# Shaping a minibinder for dihydroneopterin aldolase

The target is dihydroneopterin aldolase from Thermoprotei. Its site spans helices, a short strand and loops, mixing hydrophobic and charged side chains.

Target sequence: MTDRAAKYFTTKATERDRAVFEAGLALGMVVHQFTGIPLRSNEDAEMLERLIERSILSQPYRTRAKVAIKRRFDHKPEDPYDYSTLKTSDLDVLVEVRYGRFVVRARLRRVEELDFNLAYIEDIEEV

Starting minibinder, 72 residues: GRYKVFSLEVNAYGGDRRAADVPEEVAASAEALKAYFPPEAPDAELLEETDTGSYLFQSDEGTLYLFVVVRR

The two are predicted to dock like this:
């Protein structure tokens, strides 16, 4: 696939830099697009997991996506006026990006030791 | 009104997000929601729905439209 956007990047940015950049964008866009959406049941959460995975994979260079929403509902809500919303702390997102010879695996998850929702590079592989 | 709909159009680099109050008859079904908030891709068809009132539509081109109905 011809990368028509390549001319806009500095020649100092390597293929590795581009793969990392794209993986970071994917994680950031998930948070931006989907947090705040109402959730009321495990079925809602499962539908949203599939939606987010499809959204990630619809974009260039993204070769793998796994999304888990770490919110569990014991029962459907009895009070229709009281609903949860998707929060960043609910998300465990894995994305793989391939650009040129590089494959980057990045992850967004709650890291309890840091009390923080961390997006980070889990691995970089040259293929 | 007594119902609020969160809508989201998902595409390659983002989506449009909206929330609107709706009358009860609009909140009653996927068909009523689609008629009230027609997708830009009119071929969009219902892909999934949940018992709690989430409805996912997809066009032939792959654009996804999510509606989440909540009671106010």
């Amino acid at each position: 696939m011809t990368d028509r956007a390549a001319k806009y990047f500095t020649t100092k940015a390597t293929e590795r830099d581009r793969a990392v950049f794209e993986a970071g964008l994917a994680l950031g866009m998930v948070v931006h697009q989907f947090t705040g959406i109402p959730l009321r049941s495990n079925e809602d959460a499962e539908m949203l997991e599939r939606l987010i995975e499809r959204s990630i994979l619809s974009q260039p260079y993204r070769t793998r996506a796994k999304v888990a929403i770490k919110r569990r509902f014991d029962h459907k809500p009895e009070d229709p006026y009281d609903y949860s919303t998707l929060k960043t702390s609910d998300l465990d997102v894995l994305v793989e990006v391939r650009y040129g010879r590089f494959v980057v695996r990045a992850r967004l998850r709650r890291v309890e030791e840091l009390d923080f929702n961390l997006a980070y590079i889990e691995d970089i592989e040259e293929v | 009104g007594r119902y609020k709909v969160f809508s989201l159009e998902v595409n390659a680099y983002g989506g449009d997000r909206r929330a609107a109050d709706v009358p009860e008859e609009v909140a009653a079904s996927a068909e009523a929601l689609k008629a009230y908030f027609p997708p830009e891709a009119p071929d969009a068809e219902l892909l999934e729905e949940t018992d709690t009132g989430s409805y996912l539509f997809q066009s032939d081109e792959g654009t996804l439209y999510l509606f989440v109905v909540v009671r106010r």

Every structure and binding outcome here comes from computation rather than experiment. Each mutant is built on the running best and compared with it. Substituted residues belong to the binder, and the residues they contact belong to the target.

## 1. Arg17 to Tyr, Val70 to Tyr

Arg17 hydrogen-bonds to the target backbone at His32, Gln33 and Thr35, while Val70 rests against Pro38, Arg40 and Tyr83. Introducing both tyrosines is predicted to lower binding. Tyr17 finds no steady partner and Tyr70 keeps only Pro38, so either loss could be responsible.

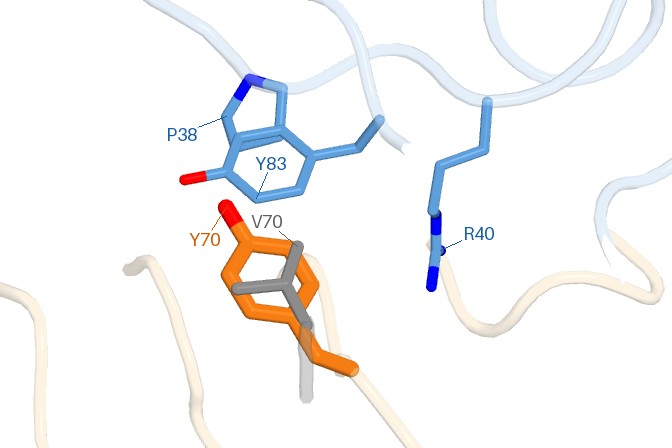
Val70 to Tyr beside target Pro38, Arg40 and Tyr83, with the old side chain gray, the new one orange and target residues blue. In every panel, a dashed line is a polar contact in that particular model; a bond that most other predictions lack is treated as absent in the text.

## 2. Asp51 to Ser, Ser54 to Glu

Asp51 forms a salt bridge with target Lys76 but lies near acidic Glu43. Ser54 hydrogen-bonds to Arg40 and Asp44. In this mutant, the modelled interaction is weakened. Ser51 gains a hydrogen bond to Glu43, but Glu54 loses both of its predecessor's bonds and brings negative charge beside Asp44, probably the greater effect.

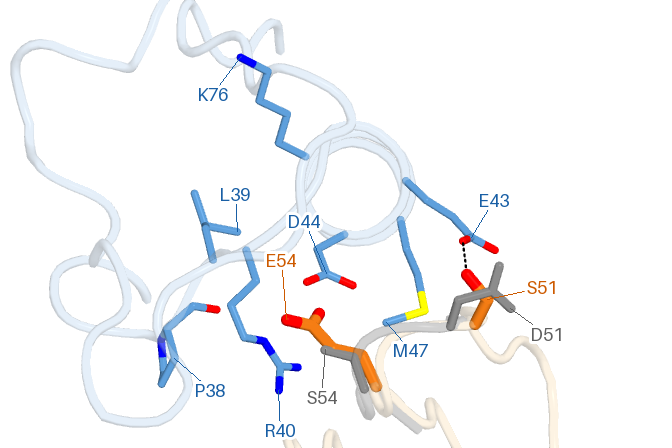
Asp51 to Ser and Ser54 to Glu near target Arg40, Glu43, Asp44 and Lys76.

## 3. Leu47 to His, Arg72 to Gln

Leu47 only grazes target Arg54, as Arg72 does Tyr81. With these substitutions, the binder is expected to bind far less strongly. No reliable pose emerges, which such light contacts do not explain.

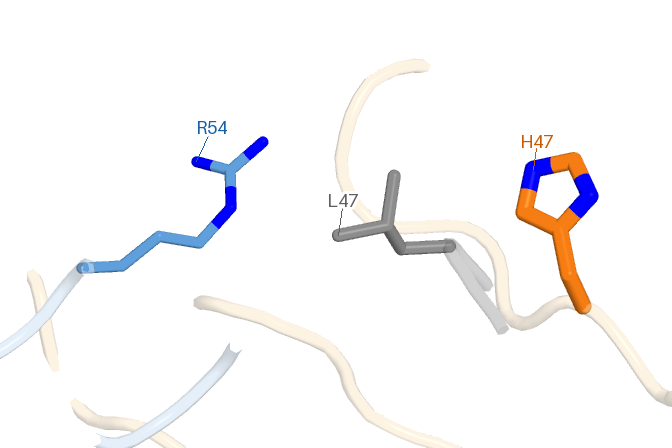
Leu47 to His, overlaid on the earlier pose, near target Arg54.

## 4. Arg71 to Val, Arg72 to Glu

In the binder's tail, Arg71 lies against target Pro80 and Tyr81, and Arg72 brushes Tyr81. Introducing this pair leaves predicted binding about the same. Val71 keeps both contacts, suggesting they need no charge, and Glu72 hydrogen-bonds to Tyr83. The starting design remains the running best.

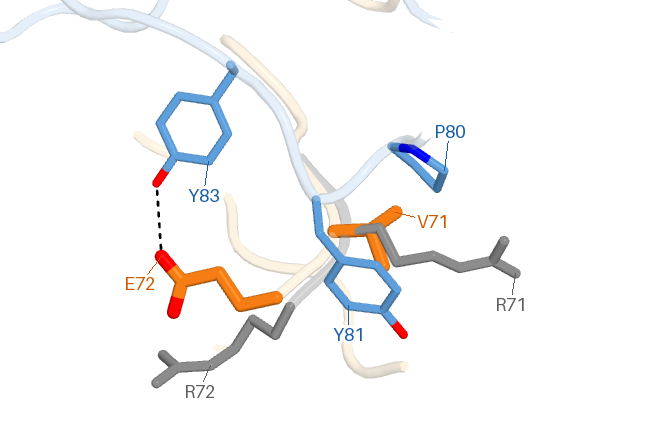
Arg71 to Val and Arg72 to Glu near target Pro80, Tyr81 and Tyr83.

## 5. Asp51 to His, Leu64 to Phe

Loop residue Asp51 sits by target Glu43 and Lys76, while Leu64, on the last strand, touches Leu51 and Arg54. In this mutant, the predicted interaction is strengthened, and it becomes the running best. His51 gives up the salt bridge but replaces repulsion from Glu43 with a hydrogen bond. Phe64 offers the same partners a larger surface. Either may help.

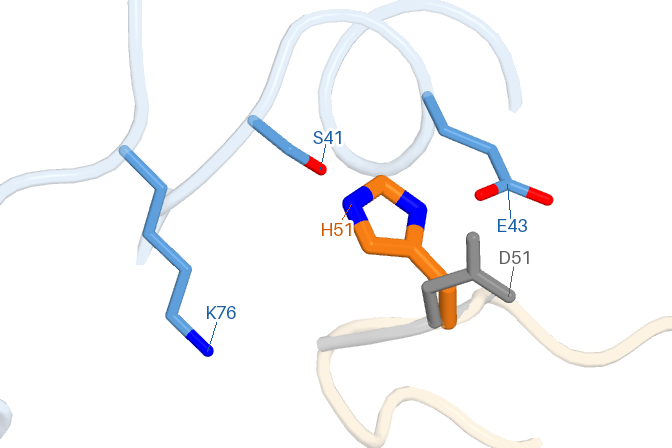
Asp51 to His near target Ser41, Glu43 and Lys76.

## 6. Gly53 to Trp, Val69 to Glu

Gly53 skims target Arg40, to which Val69 makes a backbone hydrogen bond. So edited, the binder is predicted to bind far less strongly. Its placement becomes uncertain, perhaps because tryptophan crowds the glycine's space or glutamate unsettles the strand.

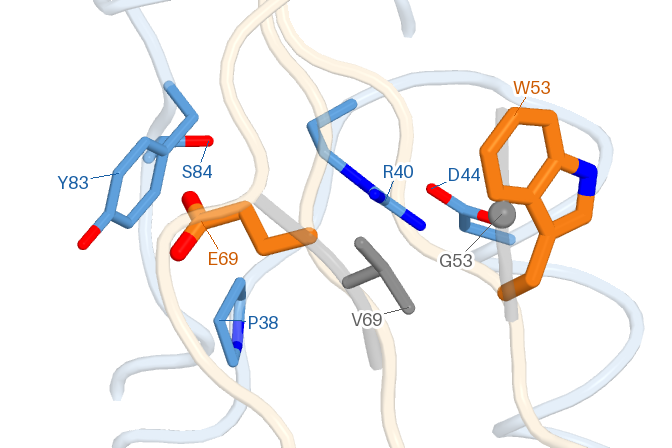
Gly53 to Trp and Val69 to Glu, overlaid on the earlier pose, near target Arg40, Asp44 and Tyr83.

## 7. Thr52 to Asp, Val68 to Ala

Loop residue Thr52 hydrogen-bonds to target Ser41 and Asp44, and Val68 touches Pro38. Introducing these substitutions is expected to lower binding. Ala68 still reaches Pro38, but Asp52 loses the Asp44 bond and sits near both Glu43 and Asp44, making repulsion a likely cause.

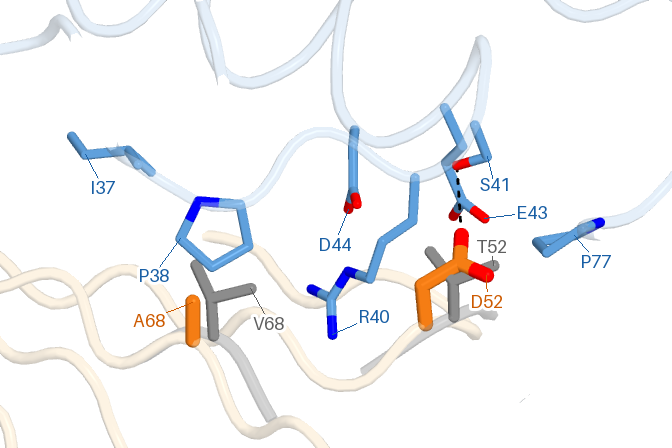
Thr52 to Asp and Val68 to Ala near target Pro38, Ser41, Glu43 and Asp44.

## 8. Glu48 to Trp, Thr52 to Leu

Glu48, on the third strand, forms salt bridges with target Arg50 and Arg54, while Thr52 bonds to Ser41 and Asp44. In this mutant, the computed interaction is weakened. Trp48 lies against Glu46, Met47 and Arg50, and Leu52 against Arg40, but packing apparently cannot replace the lost polar contacts.

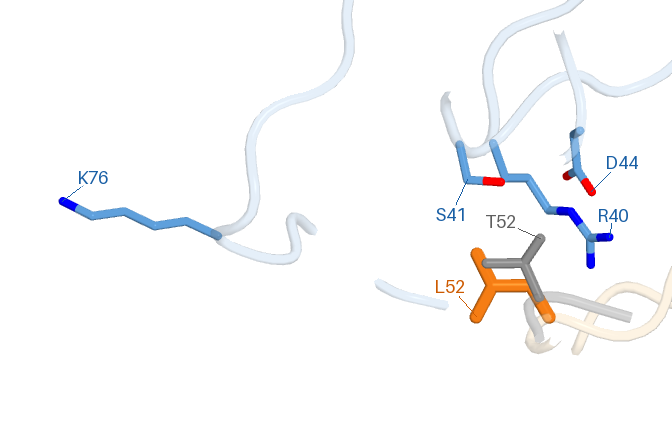
Thr52 to Leu near target Arg40, Ser41 and Asp44.

## 9. Val10 to His, Val68 to Asp

These strand valines cover target Phe34 and Pro38, respectively. With both replaced, the binder is expected to bind much less strongly. No dependable pose is found, plausibly because polar groups suit these hydrophobic partners poorly.

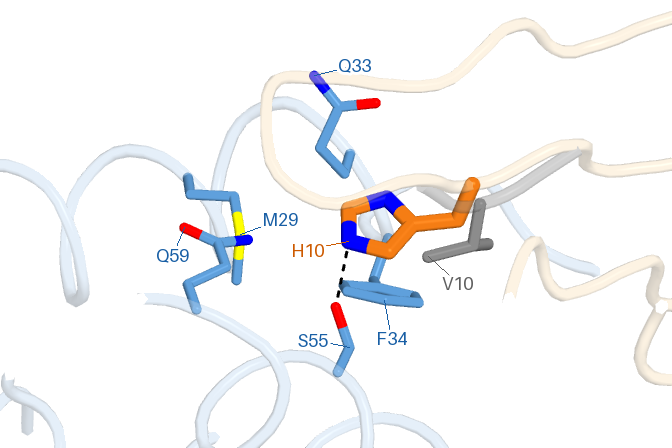
Val10 to His near target Gln33, Phe34 and Ser55.

## 10. Leu56 to Phe, Arg72 to Gly

Leu56, on the fourth strand, nestles against target Met47 and Leu51, while Arg72 scarcely reaches Tyr81. Introducing this pair is predicted to lower binding sharply. The binder cannot be placed confidently. The ring may be too bulky, though the tail substitution could also matter.

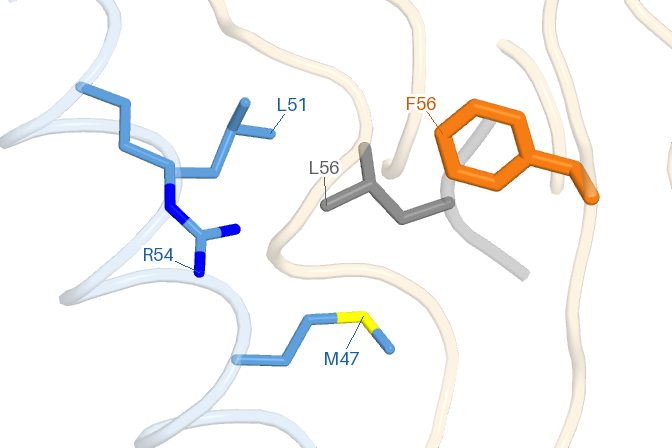
Leu56 to Phe, overlaid on the earlier pose, near target Met47, Leu51 and Arg54.

## 11. Gly15 to Ser, Val70 to Leu

Gly15 has no steady partner, and Val70 touches target Pro38 and Tyr83. In this mutant, the modelled interaction is strengthened, and both substitutions carry forward. Ser15 meets Gln33 and the longer Leu70 adds Arg40, so extra packing at either site may account for the gain.

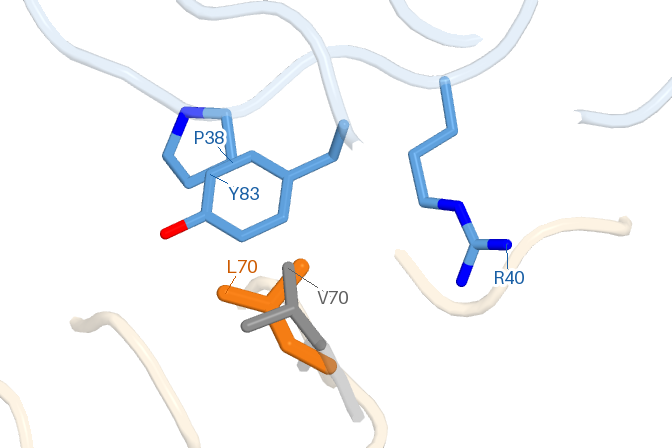
Val70 to Leu near target Pro38, Arg40 and Tyr83.

## 12. Glu48 to Val, Phe64 to Ile

Glu48 pairs with target Arg50 and Arg54, and Phe64 leans on Leu51 and Arg54. Edited this way, the binder is predicted to bind far less strongly. No trustworthy pose remains. Removing an acid near the arginines and reshaping the neighboring packing may both contribute.

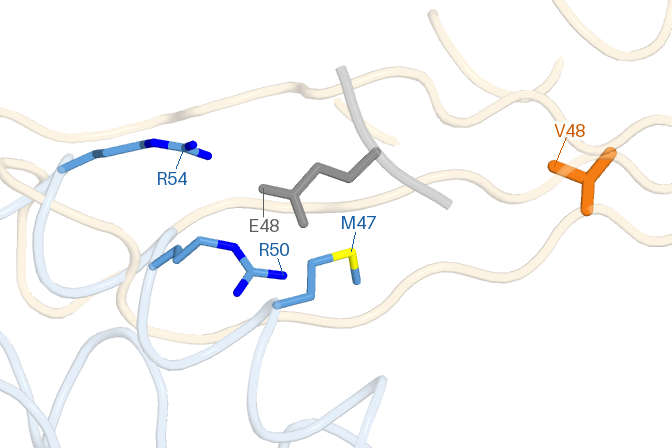
Glu48 to Val, overlaid on the earlier pose, near target Met47, Arg50 and Arg54.

## 13. Pro38 to Leu, His51 to Ser

The binder's own Pro38, in a loop, makes no lasting contact, while His51 hydrogen-bonds to target Glu43. Introducing these substitutions is predicted to raise binding, giving a new running best. Leu38 also lacks a partner and Ser51 keeps the same bonds, so the contacts leave this gain unexplained.

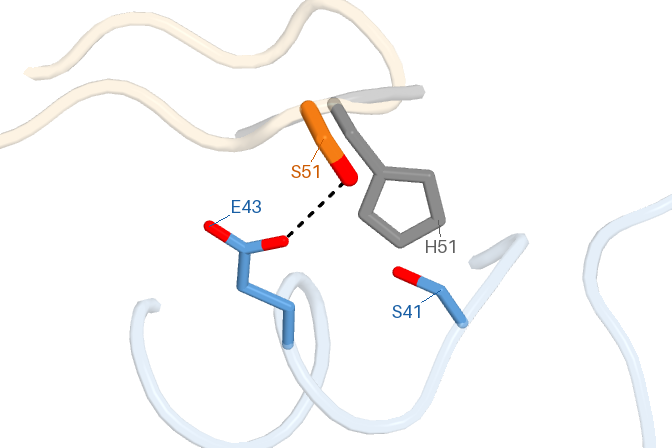
His51 to Ser near target Ser41 and Glu43.

## 14. Ser7 to Ala, Glu48 to Asp

Ser7 has no stable contact, while Glu48 touches target Met47 and bridges to Arg50 and Arg54. In this mutant, the computed interaction is roughly preserved, and the running best stands. Ala7 gains no partner and Asp48 keeps only Met47, suggesting that the salt bridges are dispensable.

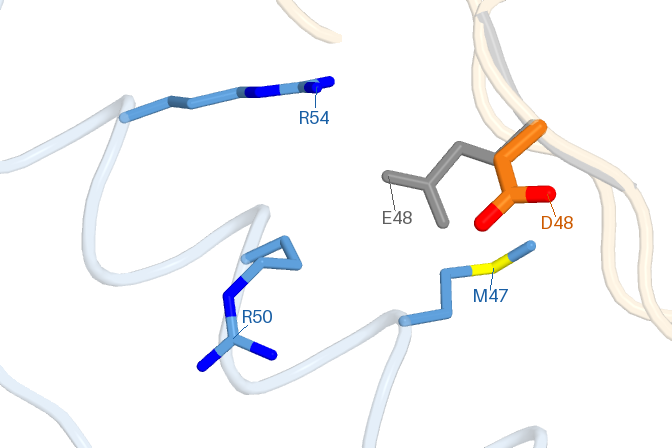
Glu48 to Asp near target Met47, Arg50 and Arg54.

## 15. Leu8 to Ser, Glu48 to Asp

Leu8, on the first strand, covers target Phe34 and Ile37, and Glu48 pairs with both arginines. With these substitutions, the binder is expected to bind more strongly, and it becomes the running best. The pose shifts: Ser8 just grazes Ile37, Asp48 bridges to Arg50, and binder Phe6 gains target Tyr83 while binder Val10 gains Leu51 and Ser55. Since Asp48 brings no gain in mutant 14, the smaller Ser8 may be what permits a better fit.

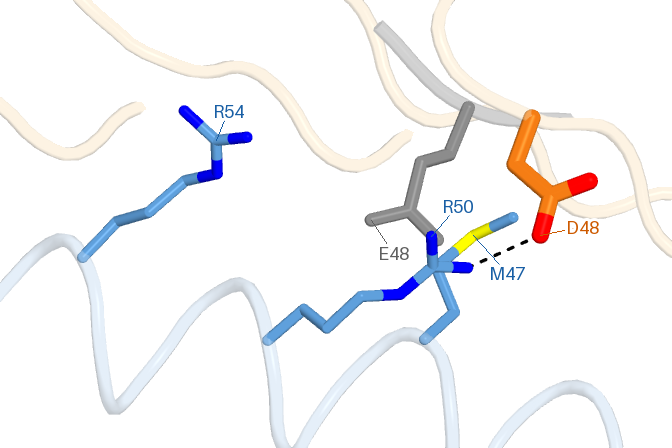
Glu48 to Asp beside target Met47, Arg50 and Arg54.

## 16. Thr63 to Tyr, Val68 to Gln

In the running best, the last strand's contacts are now offset by one residue: Thr63 touches target Leu51 and Arg54, and Val68 makes the backbone bond to Arg40. Introducing this pair is predicted to lower binding greatly. Tyr63 loses steady contact, Gln68 switches to Pro38, and binder Val10 and Ala12 lose partners as the pose shifts. The larger side chains may dislodge the sheet.

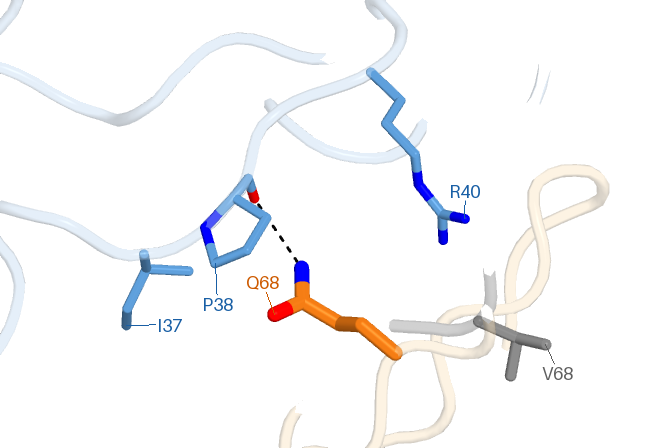
Val68 to Gln near target Ile37, Pro38 and Arg40.

## What the target wants

The overall best is mutant 15, predicted to bind far better than the start. It carries Leu8 to Ser, Gly15 to Ser, Pro38 to Leu, Glu48 to Asp, Asp51 to Ser, Leu64 to Phe and Val70 to Leu.

Final sequence: GRYKVFSSEVNAYGSDRRAADVPEEVAASAEALKAYFLPEAPDAELLDETSTGSYLFQSDEGTFYLFVVLRR

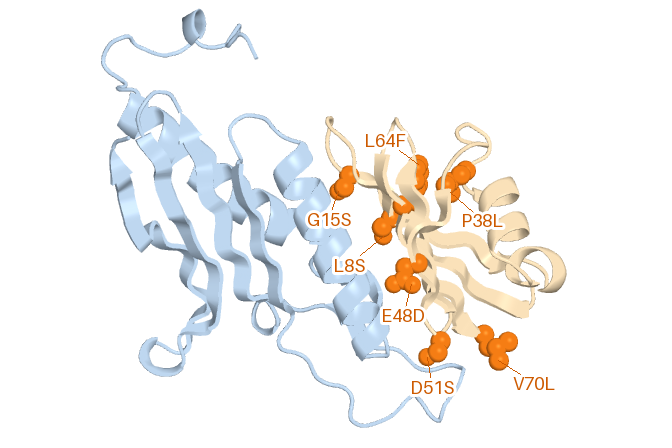
The final complex, target pale blue and binder pale orange, with side chains that differ from the start as orange spheres.

The predictions favor a largely hydrophobic sheet face. Binder Val10, Leu56 and Tyr65 cover the target patch around Phe34, Met47 and Leu51, while binder Phe6, Phe67, Val69 and Leu70 cover the region of target Pro38, Tyr81 and Tyr83.

They also favor small, neutral hydrogen-bonding residues at binder positions 50, 51, 52 and 54, facing target Ser41, Glu43 and Asp44. The best design keeps an acid at 48 near target Arg50, an arginine at 17 to reach the target backbone, and a small residue at 8.

Although paired substitutions leave individual blame uncertain, the predictions argue against acids at binder positions 52 and 54, added bulk at 53, 56 and 63, and polar replacements for the valines at 10, 68 and 69.